The binder covers a helical face of an HPt domain-containing protein from Cereibacter changlensis, where hydrophobic side chains lie among a scattering of glutamates. The binder is a nanobody, numbered here sequentially along its chain. All structures and binding effects below come from computation; none has been measured.

Target: MIEWARVEELRSEVGPENFPEVVALFLEETDAAMAALNPDAGPAKVRQALHFLKGAALNLGLRGVVALCRQEERCATCGSPIPFDFVALTDTYLRSRAELLAGLPDEIPGQIRNSASASSPVISR

Starting nanobody: QVQLQESGGGLVQAGGSLRLSCAASGNISDGRIMGWYRQAPGKEREFVAAISRSGRTKYADSVKGRFTISRDNAKNTVYLQMNSLKPEDTAVYYCASVNADYWGQGTQVTVSS

A model of the two together, with the target as the first chain:
Amino acid sequence: MIEWARVEELRSEVGPENFPEVVALFLEETDAAMAALNPDAGPAKVRQALHFLKGAALNLGLRGVVALCRQEERCATCGSPIPFDFVALTDTYLRSRAELLAGLPDEIPGQIRNSASASSPVISR
Amino acid sequence: QVQLQESGGGLVQAGGSLRLSCAASGNISDGRIMGWYRQAPGKEREFVAAISRSGRTKYADSVKGRFTISRDNAKNTVYLQMNSLKPEDTAVYYCASVNADYWGQGTQVTVSS
């Protein structure tokens, strides 16, 4: 789920000439953050990683991803060890990423498209 | 609240170098991408460079190969090394978050021919 108004604000801010490469920069950073998630890393490291991912997702208007990260932050504040749903996060990100790329088919460098395909996020099968 | 303060601007001869610094008063490494913009007199503000927390970079074509953006996350500081300066690089340079939530006041760079 994409906040397209946010995407258009970014396009206006950086200019149409720079927008494809700036989006690629955001996606590369977010892809790396997703690939580095480790459900077994312990609660503090997981929270730190999700906080970082939330910041990256806000820049791209990835509303679904932001909502999941905020839900974990609420649970951490209350002190309860509630299991975080990494499968839902991964699915939400992959769907949001595909929706974003489908809305910008001629504006995203082929390197970022190919890199995401070649570096498939770790998901349970 | 994040406050950004640029420094390092000035007058330089064409072909010379300057290094701009952007000191942040708050944490800028929470996933936000930082960057530099510039605005010449009578022109629209334009994108110059961006850097992610992990160090990935993007440059406008007009500055590729001449400018280098870097960051020191421990110091909450972003840098722009500007080499081989040209008169057309004359502008006020702004440090900002790329999605424009936070802006500095700007620092003047003047490149004389």

The target's Val22, Leu25, Phe26 and Phe52 offer nonpolar surface, bordered by Arg6, Glu13, Asn18, Glu21, Glu28, Glu29 and Asn59. The nanobody meets them with its three loops, CDR1 to CDR3, and part of its framework. Each step mutates the template, meaning the best design so far. Mutated residues always belong to the binder.

The first step changes arginine 32 to glutamine in CDR1 and serine 54 to tyrosine in CDR2. Predicted affinity is about maintained. Arg32 only grazes the target's Asn59, while Gln32 rests on Gly55. Tyr54 exchanges serine's hydrogen bond to the target's Glu29 for packing against Glu29, Ala32 and Phe52, perhaps an even trade. The template stays.

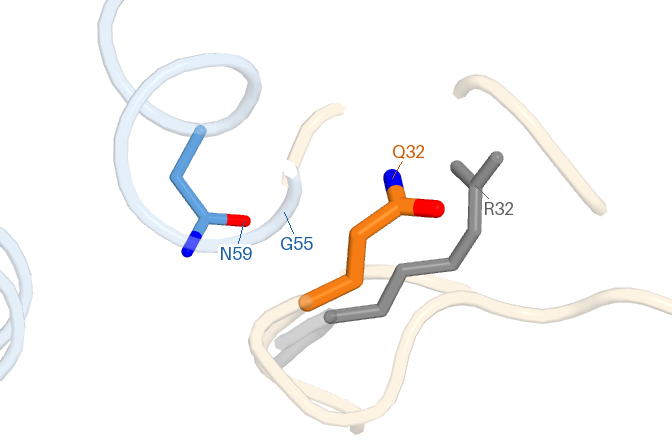
Arginine 32 to glutamine near the target's Gly55 and Asn59, with the old side chain gray, the new one orange and target residues blue. Only one of the repeated predictions is pictured each time, with dashes for its possible hydrogen bonds; only those that persist from model to model count as bonds in the text.

Introduced together, aspartate 30 to glycine in CDR1 and aspartate 101 to tryptophan in CDR3 give a severely compromised predicted affinity. Asp30 has little contact to lose, whereas Asp101 forms a salt bridge with the target's Arg6. The variant cannot be placed confidently and is dropped. Tryptophan's bulk or glycine's flexibility could be responsible.

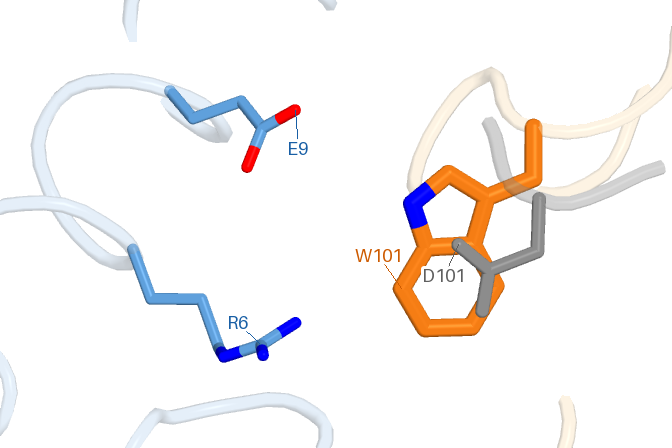
Aspartate 101 to tryptophan, with the target's Arg6 and Glu9.

With aspartate 30 to serine and isoleucine 33 to proline, affinity will probably fall sharply. Ile33 lies against the target's Leu25 and Phe26, and the variant has no reliable pose. Proline restricts the backbone and lacks an amide hydrogen, so it may distort the end of CDR1. Neither mutation is kept.

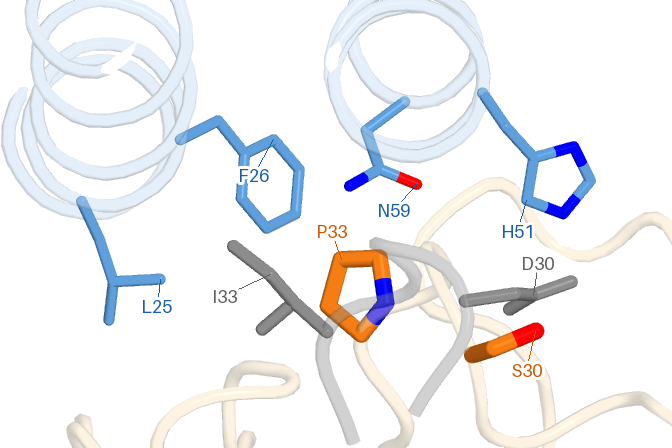
Isoleucine 33 to proline and aspartate 30 to serine, with the target's Leu25, Phe26, His51 and Asn59.

The variant with isoleucine 33 to valine and alanine 100 to serine is modelled as a stronger binder. Valine, one carbon shorter, still covers the target's Leu25 and Phe26. In CDR3, Ala100's packing on Glu13 gives way to Ser100 brushing Glu13 and Asn59. Elsewhere, the binder's Arg53 and Asn99 gain hydrogen bonds involving backbone, to Glu29 and Arg6 respectively, while salt bridges from Arg56 to Glu29 and Asp101 to Arg6 disappear. The interface may be settling into a better fit, though neither mutation can be credited alone. This becomes the template.

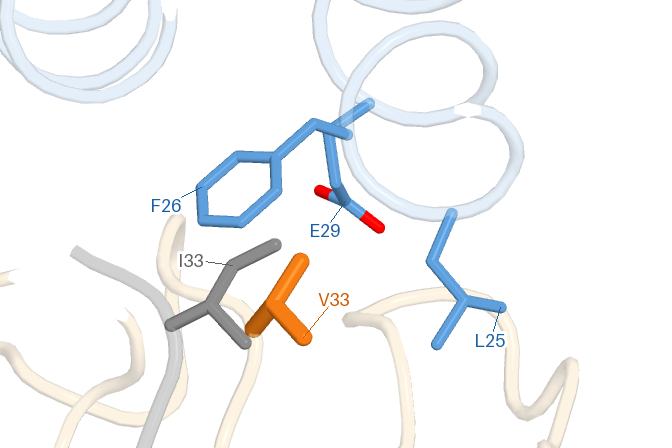
Isoleucine 33 to valine, with the target's Leu25, Phe26 and Glu29.

The computed outcome of aspartate 30 to phenylalanine with valine 33 to methionine is essentially no change. Asp30 now leans on the target's Phe52, but Phe30 finds no lasting partner. Met33 keeps the contacts with Leu25 and Phe26, suggesting that a flexible hydrophobic chain also fits. A few contacts lapse elsewhere, including the binder's Phe47 against Val22, and the template is unchanged.

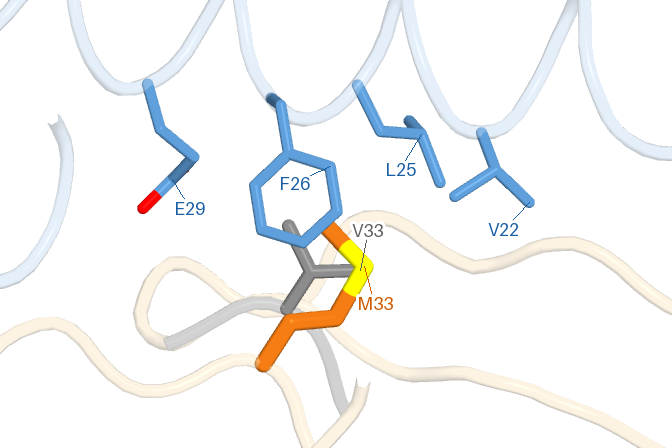
Valine 33 to methionine, with the target's Val22, Leu25, Phe26 and Glu29.

Next come glycine 31 to aspartate in CDR1 and isoleucine 51 to tryptophan in CDR2. Predicted affinity worsens greatly, and no dependable pose emerges. Gly31 skims the target's Glu29, Phe52 and Ala56, so aspartate could bring like charges together. Ile51 hardly reaches Leu25, and a large ring there might disturb the nanobody's own packing. Both are discarded.

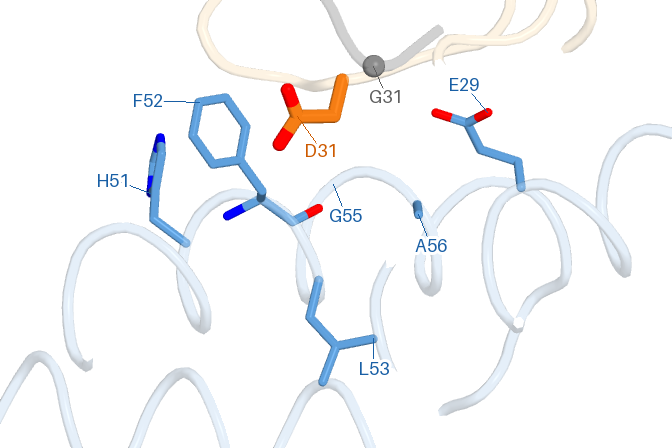
Glycine 31 to aspartate, with the target's Glu29, His51, Phe52, Gly55 and Ala56.

Glycine 31 to phenylalanine, paired with valine 98 to asparagine in CDR3, gives a far lower expected affinity. Val98 sits against the target's Phe26, where a polar amide would be a poor substitute, and a rigid ring at 31 may crowd the interface. With no trustworthy pose these remain guesses, and the template stands.

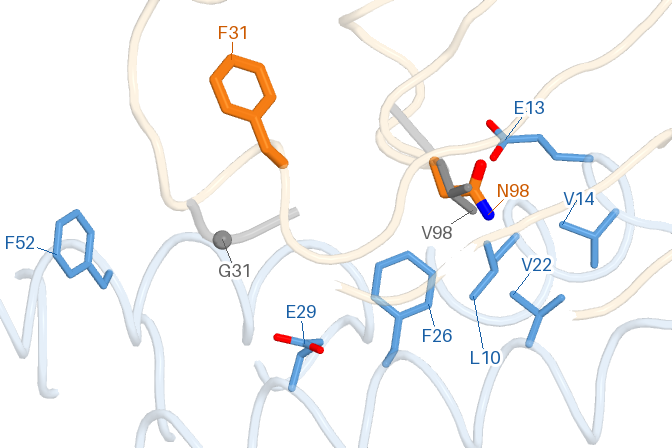
Valine 98 to asparagine and glycine 31 to phenylalanine, with target residues including Phe26, Glu29 and Phe52.

After serine 52 to tyrosine and arginine 53 to serine, both in CDR2, affinity will probably drop steeply. In the template, Ser52 hydrogen-bonds to the target's Glu28, and Arg53 makes a backbone hydrogen bond with Glu29. Tyrosine keeps a hydroxyl but holds it much farther out, plausibly too far for such a close approach. The variant lacks a convincing pose and is set aside.

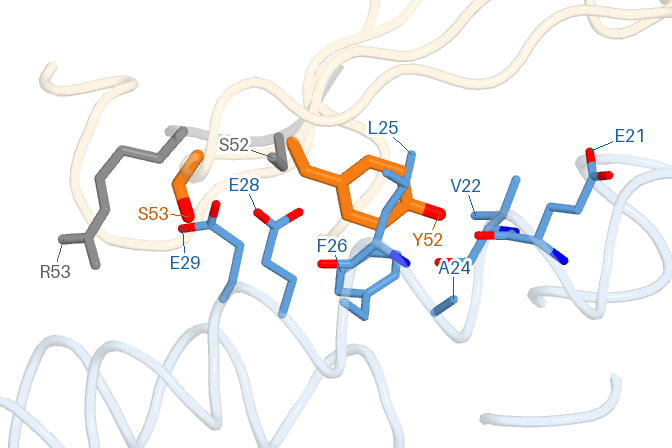
Serine 52 to tyrosine and arginine 53 to serine, overlaid on the template's pose near the target's Leu25, Glu28 and Glu29.

The model with glycine 31 to isoleucine and asparagine 99 to glycine appears to bind about as well as the template. Ile31 makes no steady contact. Gly99 loses asparagine's packing on the target's Leu10 and its side-chain hydrogen bonds to the backbone of Arg6 and Asn59, but retains its own backbone bonds to Arg6 and Glu13. The binder's Arg32 meanwhile gains packing and a hydrogen bond at Phe52, which may compensate. Nothing is carried forward.

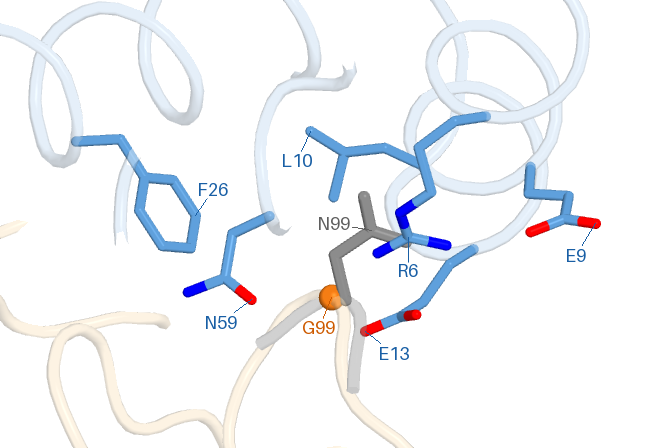
Asparagine 99 to glycine, with target residues including Arg6, Leu10, Glu13 and Asn59.

The predicted outcome of alanine 50 to phenylalanine with isoleucine 51 to leucine is a heavy loss. Both original residues lie just at the edge of contact with the target's Leu25. The variant has no secure pose, possibly because the gap above alanine cannot hold a ring, although Leu51 may contribute. The template remains.

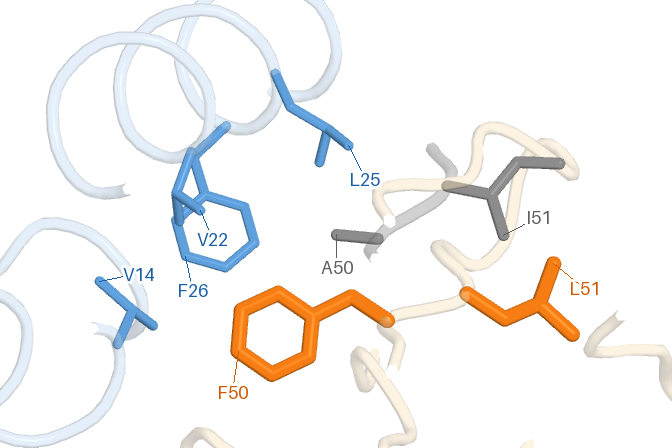
Alanine 50 to phenylalanine and isoleucine 51 to leucine, with the target's Val14, Val22, Leu25 and Phe26.

The next step combines glycine 31 to isoleucine with valine 33 to tryptophan. Computed affinity is much worse, and the pose becomes uncertain. Because Ile31 is tolerated alongside Gly99, suspicion falls on Trp33. The space against the target's Leu25 and Phe26 accepts valine, isoleucine or methionine, but apparently not a broad double ring. The pair is rejected.

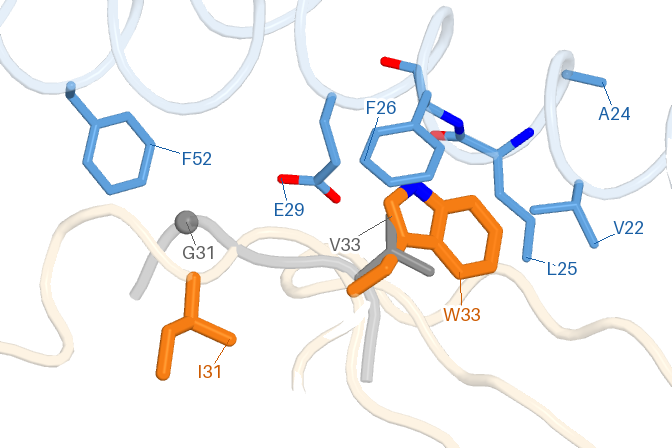
Valine 33 to tryptophan and glycine 31 to isoleucine, overlaid on the template's pose near the target's Leu25, Phe26 and Phe52.

Serine 52 to arginine and asparagine 99 to glutamine together leave predicted affinity badly compromised, with no clear binding position. Arginine might seem a natural partner for the target's Glu28, but it needs far more room than the serine bonded there. Glutamine's extra carbon could likewise upset the hydrogen bonds around Arg6, Glu13 and Asn59. Neither is retained.

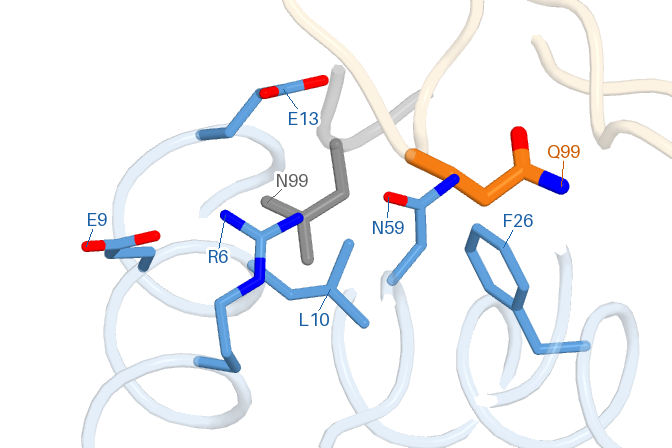
Asparagine 99 to glutamine, overlaid on the template's pose near the target's Arg6, Leu10, Glu13 and Asn59.

Given serine 52 to tryptophan and arginine 56 to valine in CDR2, affinity will probably decrease a great deal. Valine is much shorter than Arg56, which stretches along the target's Leu25 and Glu28, and tryptophan again replaces a small hydrogen-bonding residue with bulk. No pose is reliable enough to separate the effects, so the template holds.

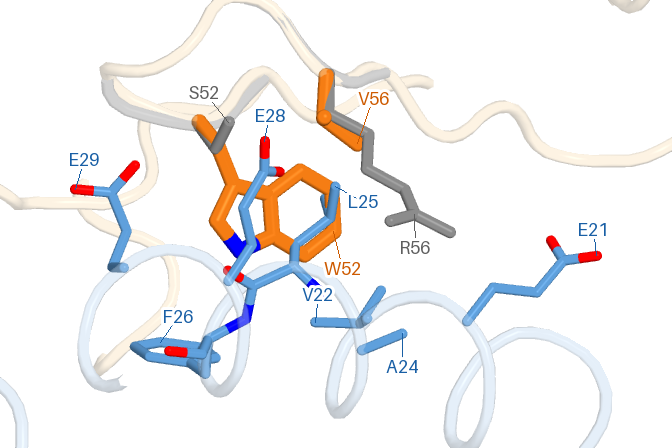
Serine 52 to tryptophan and arginine 56 to valine, overlaid on the template's pose near the target's Leu25, Glu28 and Glu29.

Modelled with valine 98 to isoleucine and asparagine 99 to glycine, the nanobody seems a weaker binder. Ile98 still meets the target's Phe26, and Gly99 again keeps only its backbone bonds. The binder's Tyr37 gains contact with Val14, but Arg53 loses its bond to Glu29. Since the earlier Gly99 variant holds level, the extra carbon at 98 may be unwelcome, or glycine's losses may go uncompensated here. This pair is dropped.

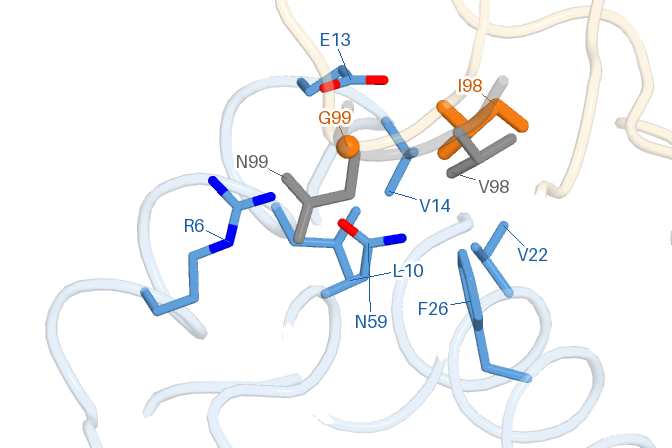
Asparagine 99 to glycine and valine 98 to isoleucine, with target residues including Arg6, Glu13, Phe26 and Asn59.

The computed outcome of aspartate 30 to lysine with lysine 58 to histidine is an improvement. Lys30 touches the target's Phe52 less than aspartate does. At the far end of CDR2, Lys58 rests only on Glu21, whereas His58 lies against both Glu21 and Asn18 and hydrogen-bonds to the latter. The binder's Arg56 also gains a salt bridge with Glu21. The contacts point toward histidine's compact polar ring, though it is not tested alone. Both mutations enter the template.

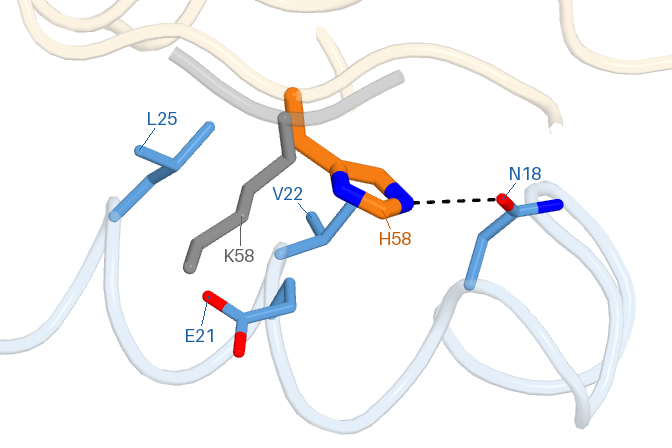
Lysine 58 to histidine, with the target's Asn18, Glu21, Val22 and Leu25.

Then come arginine 32 to isoleucine and aspartate 101 to glycine. Predicted affinity improves. Arg32 merely brushes the target's Gly55 and Asn59, while Ile32 nestles against Phe26, Glu29, Phe52 and Ala56. Neither residue at 101 makes a steady contact, so burial of this largely hydrophobic patch is the likelier explanation, consistent with polar glutamine bringing no gain in the first step. Both mutations are carried forward.

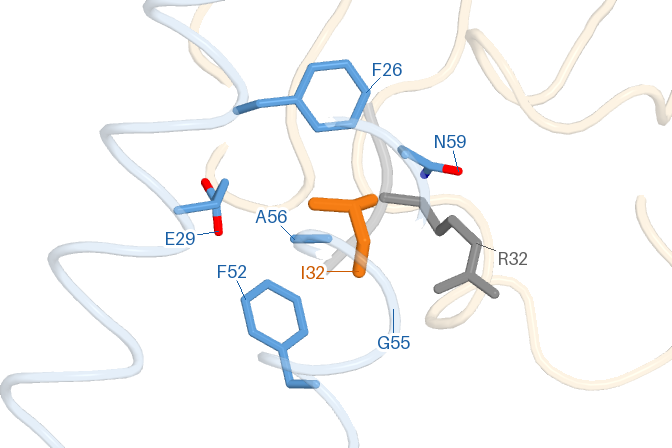
Arginine 32 to isoleucine, with target residues including Phe26, Glu29, Phe52 and Ala56.

Serine 52 to lysine with arginine 53 to methionine gives a far poorer expected affinity and no credible pose. In this template, Ser52 sits against the target's Glu29 and hydrogen-bonds to it, while Arg53 lies on Phe52. Every large replacement at binder position 52 accompanies a steep loss, which suggests tight space, although each comes with a second mutation. The template stays.

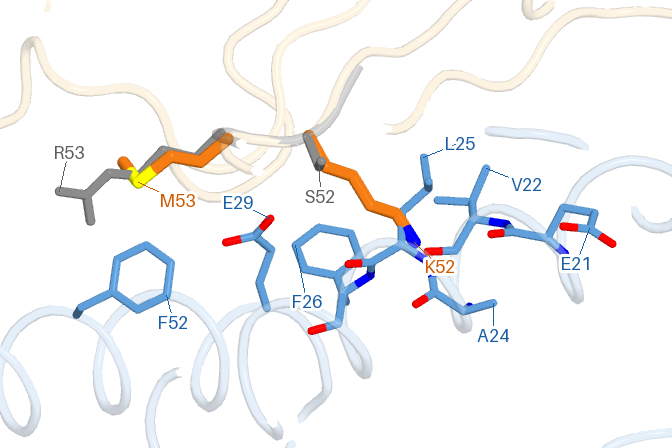
Serine 52 to lysine and arginine 53 to methionine, overlaid on the template's pose near the target's Leu25, Glu29 and Phe52.

The best design overall therefore carries Lys30, Ile32, Val33, His58, Ser100 and Gly101. Its interface is modelled with confidence, and it is predicted to bind far better than the starting nanobody.

Final nanobody: QVQLQESGGGLVQAGGSLRLSCAASGNISKGIVMGWYRQAPGKEREFVAAISRSGRTHYADSVKGRFTISRDNAKNTVYLQMNSLKPEDTAVYYCASVNSGYWGQGTQVTVSS

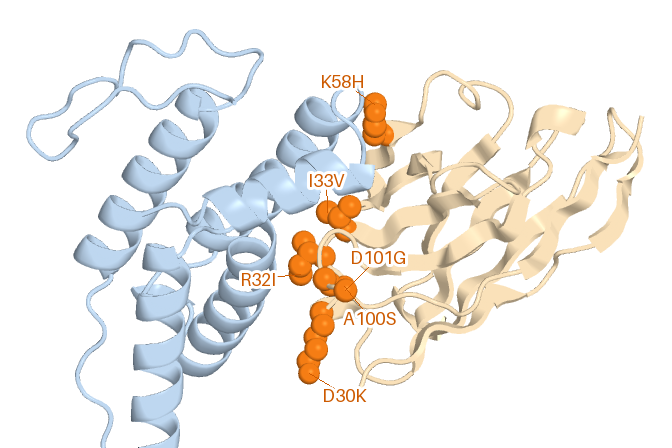
The whole final complex, with the target pale blue, the binder pale orange and side chains that differ from the start as orange spheres.

Against this target, the predictions favor modest hydrophobic side chains at the center: isoleucine at binder position 32 against the target's Phe26 and Phe52, valine at 33 on Leu25 and Phe26, and valine at 98 on Phe26. The framework's Phe47 covers Val14 and Val22, and its Tyr37 and Trp103 meet Glu13.

Around that center they favor closely fitted polar groups: the binder's Ser52 and Ser54 bonding to Glu29, Arg53 lying on Phe52, Arg56 pairing with Glu28, His58 bonding to Asn18, and Asn99 engaging Arg6, Leu10, Glu13 and Asn59. The starting salt bridge from position 101 appears dispensable.

With the caution that mutations always come in pairs, the predictions argue against large residues at 50 or 52, tryptophan at 33, 51 or 101, proline at 33, aspartate or phenylalanine at 31, a polar residue at 98 and a longer amide at 99.